# Reshaping a minibinder against a flavodoxin-like protein

The target, a flavodoxin-like domain-containing protein from Bacillota: MKYAIVYSSITGNTKKLAESIKNKITECYFGNPSDEALSADTIFLGFWAAKNSCSADVQSFIEKLSGKKLFIFGTAGYNNTKEYFEEILSNVKSHVPSSNTIIGTYMCQGKVSDTKQDMIKKDNAEMYKAIKDNLAESERHPNEDDIKALISEIEKSNL

The starting binder, a helical design of 91 residues: QSESFKKALSNLKILMKKLREAVEEGPSSSELISLAEQVAVFFDFISDDQEKRLAEEYGKEVMLLKSYLELIQREDPKEAIKKIKELMEKQ

The predicted pose of the binder on its target:
């Protein structure tokens, strides 16, 4: 198998990015972390930001990778700055065994639900005040420009 | 004993009550996904030290919330909650 698209998502932000990649690559594994995907030479790995990194199932999958080309993509909701995304990507990359080659990365903002915004406002008022404009902006993400940027980064990578 | 730890503990207990109710009542998939979002936010906002302290006294509860978050990502929400019920009953 040449390609796999492997992702985790709770509310669909990361799934939307994964689906845009699938539209470009028709015969591949497409789904959650699974040993079935380990047969691929090139893996598109999608995560949502959990504790400023990735979820445990994504981390466990990454740690099984050997000798793969890896394109890492993700969503995070609390900010929309290069520095915010670079920090999260750095944490996720730290799990990648050295035999693998990271051929590219991409992150964009994902939608933060009303439920999450209400919890932040209730449970961490100082943070809410600091990021409320970012939370409002998150309603427009992931969008078509984000998808275009993702596809552009993939086209730049050495597939 | 800090106020932020007391809040973390209170939030843990609230989420565990909601999870036990979900096991008993069988809510919609949308409601189950919303609960998973709440669990994810909880873990985003506690420190590693707070999580460790919670796990020392409430290790089963921390494990169940983490398991729920992982299962909801991989399974149909209704199947995820059934597996949580099984994990609760093994205690």
């Amino acid at each position: 198998m040449k390609y796999a698209i492997v992702y985790s998502s709770i509310t669909g932000n990361t799934k939307k990015l994964a689906e845009s990649i699938k539209n470009k690559i028709t015969e591949c594994y497409f789904g959650n972390p699974s040993d079935e995907a380990l047969s691929a030479d090139t893996i598109f790995l999608g995560f949502w930001a959990a504790k400023n990194s990735c979820s445990a199932d994504v981390q466990s999958f990454i740690e099984k990778l050997s000798g793969k080309k890896l394109f890492i993509f993700g969503t995070a909701g609390y900010n929309n700055t290069k520095e915010y995304f670079e920090e999260i990507l750095s944490n996720v990359k730290s799990h990648v065994p050295s035999s693998n080659t990271i051929i590219g990365t991409y992150m964009c903002q994902g939608k933060v639900s009303d439920t999450k915004q209400d919890m932040i406002k209730k449970d961490n008022a100082e943070m809410y005040k600091a990021i409320k404009d970012n939370l409002a902006e998150s309603e427009r993400h992931p969008n078509e420009d984000d998808i275009k940027a993702l596809i552009s980064e993939i086209e730049k990578s050495n597939l | 004993q800090s106020e932020s730890f007391k809040k973390a503990l209170s939030n843990l207990k609230i989420l565990m009550k909601k999870l036990r109710e979900a096991v008993e009542e069988g809510p919609s998939s949308s409601e189950l996904i919303s609960l998973a979002e709440q669990v994810a936010v909880f873990f985003d906002f506690i420190s590693d030290d707070q999580e460790k302290r919670l796990a020392e006294e409430y290790g089963k509860e921390v494990m169940l919330l983490k398991s729920y978050l992982e299962l909801i990502q991989r399974e149909d929400p209704k199947e995820a909650i059934k597996k949580i019920k099984e994990l609760m009953e093994k205690q």

The site includes the target's loops around Ile10, Asn32 and Lys51, the aromatic Trp48 and Tyr78, and a largely helical stretch from Thr115 to Met127. The binder meets it mainly with helices 2 and 4.

All structures and outcomes here are computed, and none is measured. Each variant is compared with the baseline, the best design so far.

## Asn11 to Ile, Ile33 to Glu, Gln38 to Asp

Binder Asn11 grazes the target's Asp123, Ile33 brushes its Ile10 and Thr11, and Gln38 rests on its Thr115 and Met119. The binding prediction is a large loss, with no reliable pose. Two new negative charges near partly nonpolar surfaces may be costly.

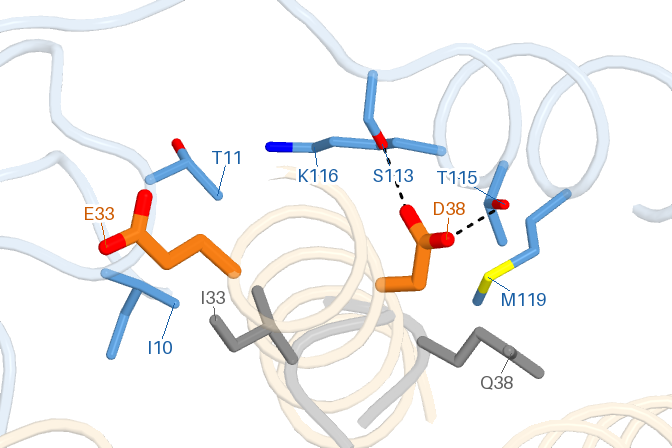
Gln38 to Asp and Ile33 to Glu near the target's Ile10, Thr115 and Met119, with old side chains gray, new ones orange and target residues blue. The close-ups each come from a single predicted structure, whose polar contacts are dashed; only those that persist from model to model count as bonds in the text.

## Phe43 to Leu, Phe45 to Tyr

Binder Phe43 lies against the target's Lys51, and Phe45 against its Tyr78, Ile120 and Met127. According to the prediction, this variant is far worse at holding the target. No dependable complex emerges. Tyrosine's hydroxyl may suit that greasy patch poorly, though the lost ring at 43 could also matter.

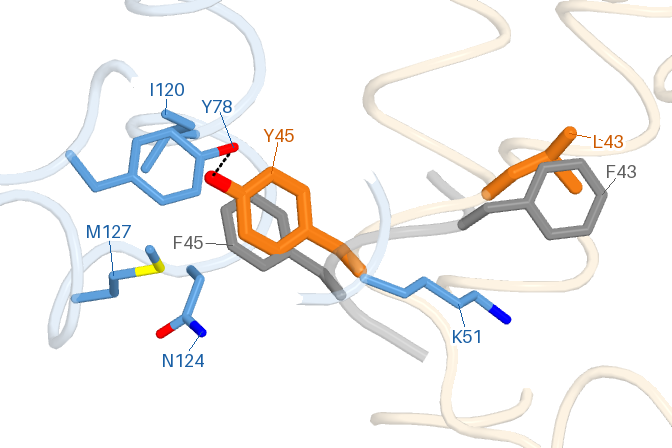
Phe45 to Tyr and Phe43 to Leu beside the target's Lys51, Tyr78, Ile120 and Met127.

## Gln73 to Ala

Binder Gln73 presses against the target's Ile10 and Trp48, hydrogen bonding to the latter. With alanine, modelled association is favored over the baseline, and the replacement is kept.

Ala73 only skims target residues 8 to 10 and Asn32, but contacts appear elsewhere: binder Ser34 hydrogen bonds to Thr115, Asp44 leans on Tyr78, and Arg74 on Asn32. A smaller side chain probably lets the binder settle more comfortably.

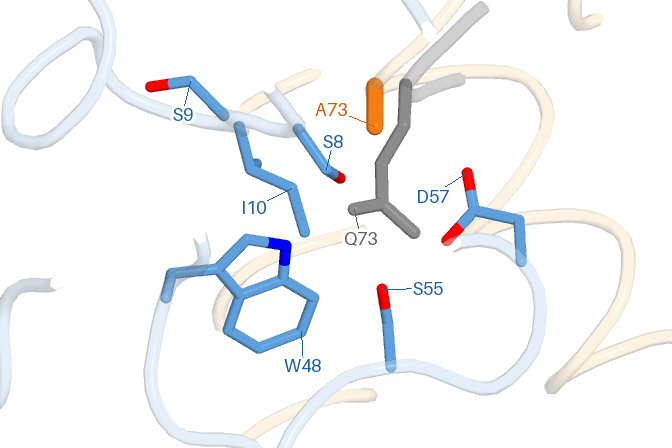
Gln73 to Ala near the target's Ser8, Ser9, Ile10 and Trp48.

## Gln38 to Ile, Phe45 to Met, Ala73 to Leu

Binder Gln38 and Phe45 both pack against the target's helical stretch, while Ala73 sits lightly by its Ile10 loop. Together, these replacements are expected to worsen binding sharply, and the pose becomes uncertain. Leucine may crowd position 73, but the effects cannot be separated.

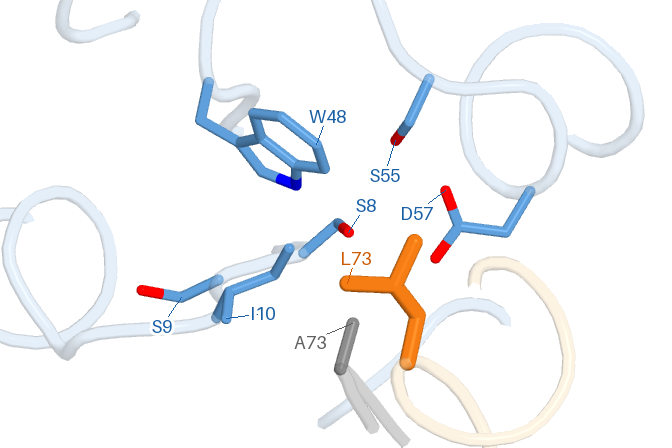
Ala73 to Leu near the target's Ser9, Ile10 and Trp48.

## Ile33 to Pro, Glu37 to Lys, Asp44 to Glu

Binder Ile33 has little contact. Glu37 touches the target's Thr11 and Lys116 and hydrogen bonds to its Ser113, while Asp44 bonds to its Tyr78 and Lys51 backbone. Relative to the baseline, this is a much poorer predicted binder, without a trustworthy pose. Lysine may repel Lys116, the longer glutamate may overshoot its partners, and proline can distort a helix.

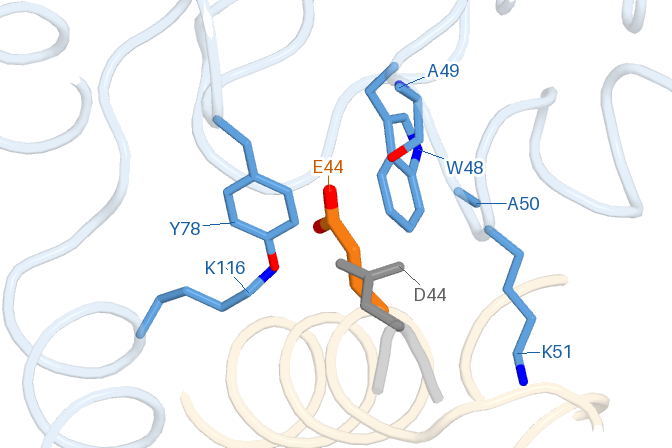
Asp44 to Glu near the target's Lys51 and Tyr78.

## Phe45 to Ala, Glu70 to Leu

Binder Phe45 covers the target's Tyr78, Ile120 and Met127, while Glu70 sits near the like charge of its Asp57. The variant strongly reduces computed affinity.

Leu70 packs against Asp57, but Ala45 makes no lasting contact, and binder residues 34, 37 and 38 lose contacts with the target's Thr115 or Lys116. Uncovering the hydrophobic patch likely outweighs any relief from repulsion.

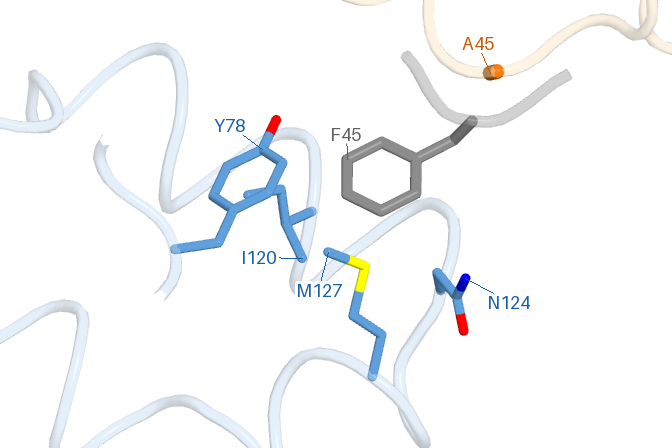
Phe45 to Ala facing the target's Tyr78, Ile120 and Met127.

## Leu69 to Val, Ala73 to Leu

Binder Leu69 brushes the target's Ile10 and Trp48, and Ala73 also skims Ile10. The predicted result is a large loss of binding, with no convincing placement. Leu73 again accompanies a loss, which suggests crowding, although valine could also weaken the helix.

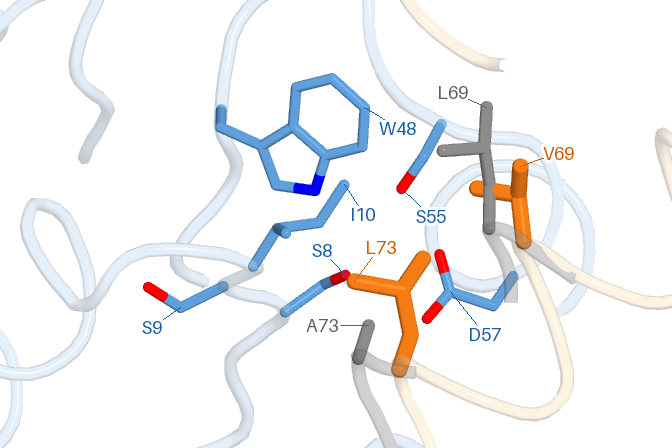
Ala73 to Leu and Leu69 to Val near the target's Ile10 and Trp48.

## Glu37 to Ala

Binder Glu37 lies against the target's Thr11 and Lys116 and hydrogen bonds to its Ser113. In the model, alanine makes the binder worse at holding the target.

Ala37 retains only Lys116. Binder Ile33 and Ile72 gain packing on the target's Thr11 and Ile10, but the Ser34 bond to Thr115 and a salt bridge from Arg74 to Asp57 disappear. The missing carboxylate is the likely cause.

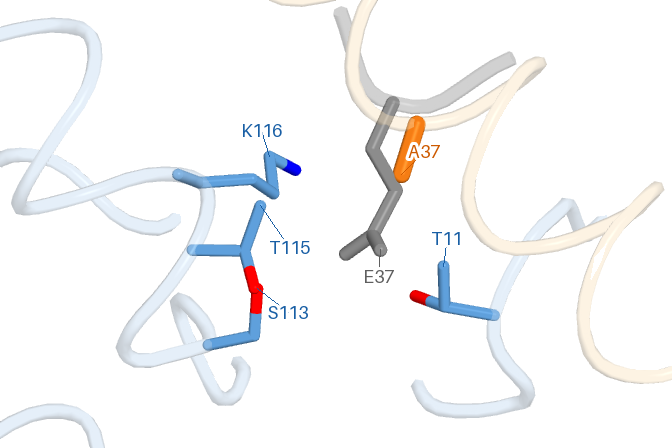
Glu37 to Ala among the target's Thr11, Ser113 and Lys116.

## Glu37 to Asn, Phe42 to Val, Glu51 to Gln

Binder Glu37 bonds to the target's Ser113, Phe42 grazes its Met119, and Glu51 forms a salt bridge with the target's own Lys51. Predicted association is heavily disfavored relative to the baseline, and the pose is unreliable. Neutralizing two acids beside target lysines may contribute, as may shrinking Phe42.

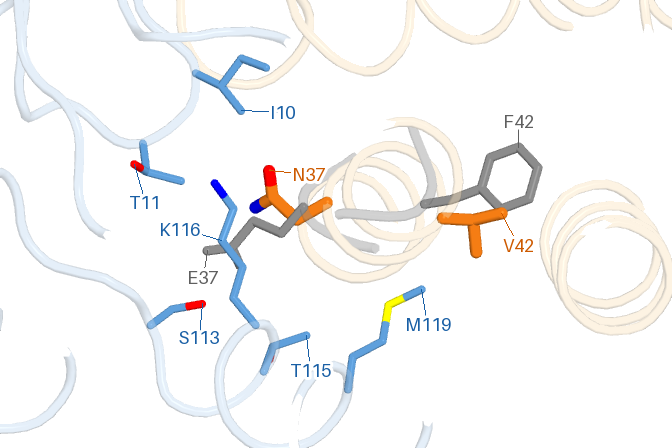
Glu37 to Asn and Phe42 to Val, overlaid on the baseline pose near the target's Ser113, Lys116 and Met119.

## Ala40 to Val, Glu75 to Ser

Binder Ala40 rests on the target's Trp48, while Glu75, in a loop, has no persistent partner. This pair improves modelled binding and joins the baseline.

Val40 reaches both Trp48 and Lys116, and Ser75 stays clear of the target. Binder Ile72 gains contact with Ile10, while Arg74 loses its salt bridge to Asp57. Valine plausibly fills spare room, though neither replacement is tested alone.

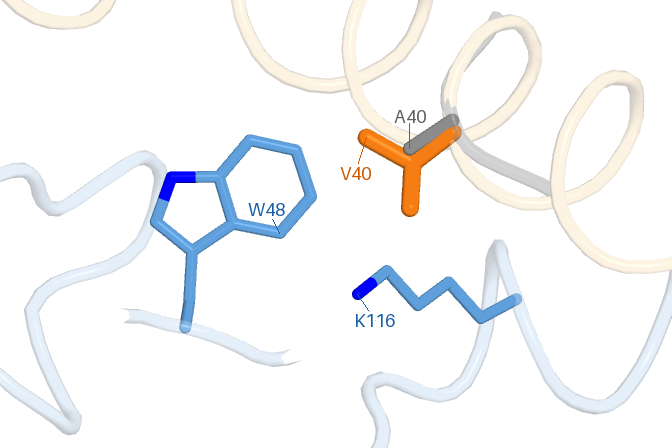
Ala40 to Val beside the target's Trp48 and Lys116.

## Glu37 to Gln

Binder Glu37 now touches the target's Thr11, Thr115 and Lys116 and still bonds to its Ser113. Glutamine yields a far poorer predicted binder, with no credible pose. It preserves the shape but removes the charge, so attraction to Lys116 probably matters. The contacts do not explain why the loss is steeper than with alanine.

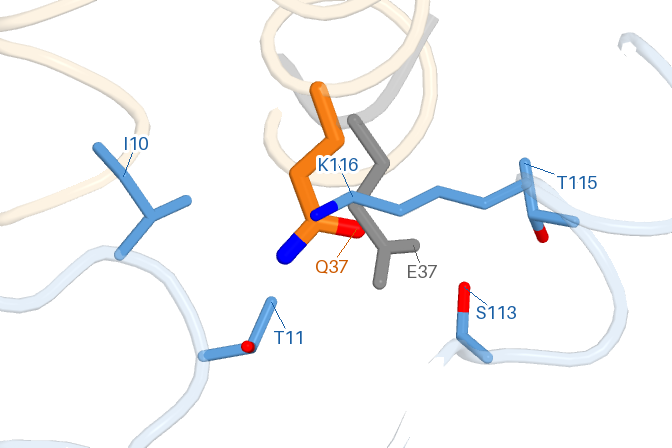
Glu37 to Gln, overlaid on the baseline pose near the target's Thr11, Ser113 and Lys116.

## Ala36 to Tyr, Asp44 to Ser

Binder Ala36 just reaches the target's Ile10, and Asp44 hydrogen bonds to its Tyr78 and Lys51 backbone. The variant greatly lowers computed affinity and leaves the binder's position in doubt. Serine may be too short to hold both partners, or tyrosine too bulky beside Ile10.

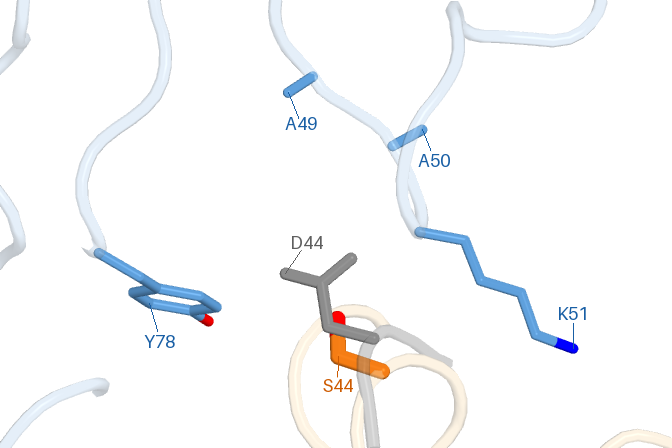
Asp44 to Ser near the target's Lys51 and Tyr78.

## Ala73 to Ser

Binder Ala73 lightly contacts target residues 8 to 10 and Asn32. The binding prediction for serine is essentially no change, so alanine stays. Ser73 makes a backbone hydrogen bond to Asn32, without evident benefit. Small size seems to matter more here than polarity.

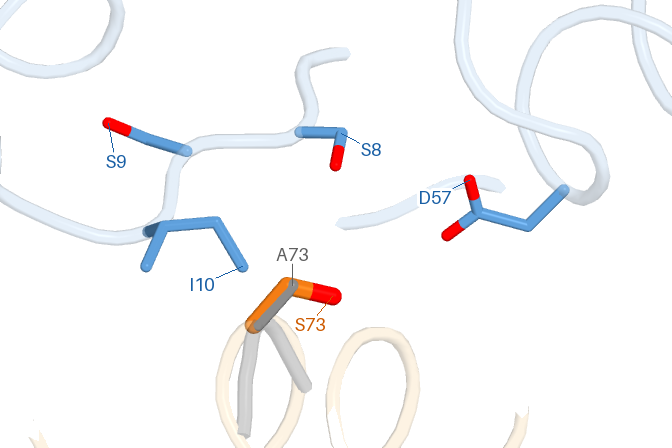
Ala73 to Ser near the target's Ser8, Ser9 and Ile10.

## Tyr68 to Phe

Binder Tyr68 has no stable contact with the target. Phenylalanine is predicted to hold the target about equally well, and the baseline stands. Phe68 makes no lasting contact either, so the hydroxyl probably contributes little. Binder Ile72 loses its packing on the target's Ile10 at no apparent cost.

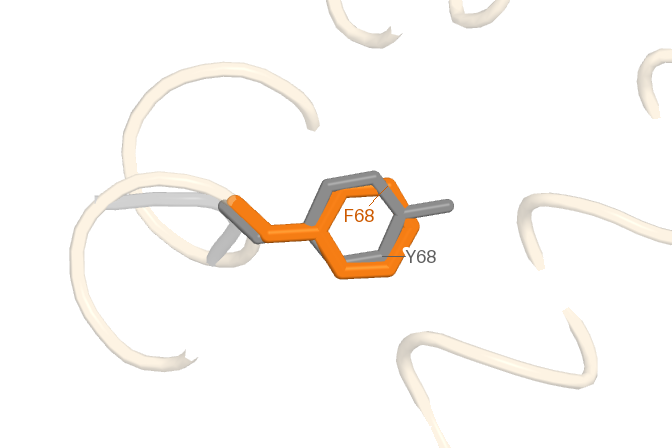
Tyr68 to Phe, with no target residue close enough to draw.

## Ser34 to Lys, Phe45 to Leu, Arg74 to Asn

Binder Ser34 hydrogen bonds to the target's Thr115, and Phe45 covers its Tyr78, Ile120 and Met127. Arg74 lies on its Asn32 and bonds to its Pro33 backbone. Modelled association is favored over the baseline, and all three replacements are kept.

Lys34 only grazes Thr115, Leu45 packs against Asn124 and Met127, and binder Ile72 leaves Ile10. Asn74 rests on Asn32, makes a backbone hydrogen bond to it, and also bonds to Asp57. That polar network may drive the gain, but no variant isolates it.

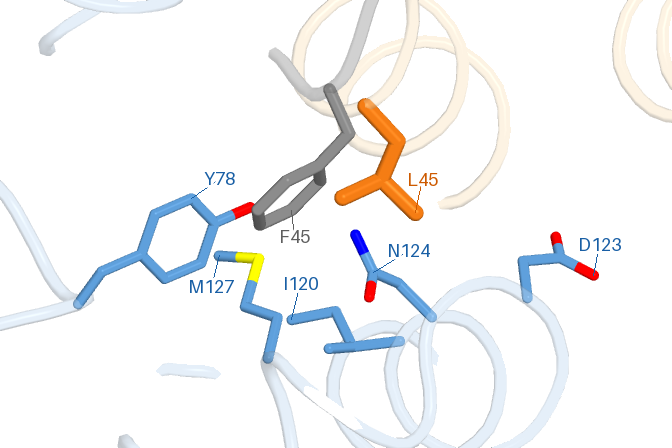
Phe45 to Leu near the target's Tyr78, Ile120, Asn124 and Met127.

## The resulting design

That variant is the best overall, with a confidently modelled interface and far better predicted binding than the start. It carries Lys34, Val40, Leu45, Ala73, Asn74 and Ser75.

Its sequence: QSESFKKALSNLKILMKKLREAVEEGPSSSELIKLAEQVVVFFDLISDDQEKRLAEEYGKEVMLLKSYLELIANSDPKEAIKKIKELMEKQ

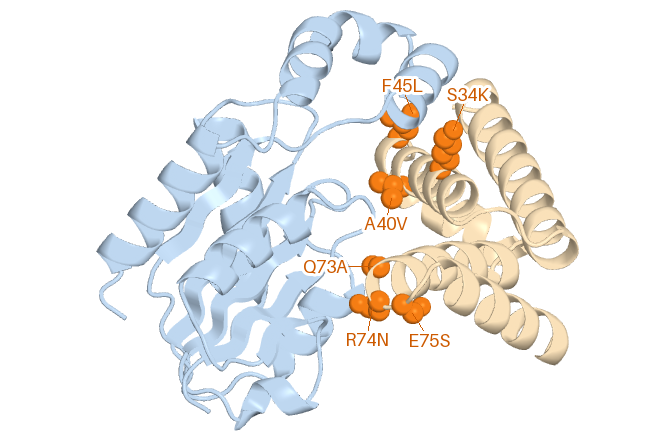
The final complex, with the target pale blue, the binder pale orange and side chains that differ from the start as orange spheres.

## What this target wants

The predictions most clearly favor glutamate at binder position 37, facing the target's Ser113 and Lys116, and a small residue, alanine or serine, at 73 beside its Ile10 loop. Single replacements support both.

Combined replacements and modelled contacts suggest the rest. On helix 2, the predictions favor compact hydrophobic side chains at 40 and 41 against the target's Trp48, Lys116 and Met119, a sizeable one such as leucine at 45 against Met127, Gln38 on Thr115 and Met119, and Asp44 bonding to Lys51 and Tyr78. Around this core, binder Lys7 and Asn11 engage the target's Asp123, Asp48 pairs with its Lys51, Leu69 rests on its Ile10, and Asn74 links its Asn32 and Asp57.

Above all, the predictions argue against removing the charge at 37. More tentatively, they disfavor bulk at 73, a tiny side chain at 45, and changing the reach of Asp44.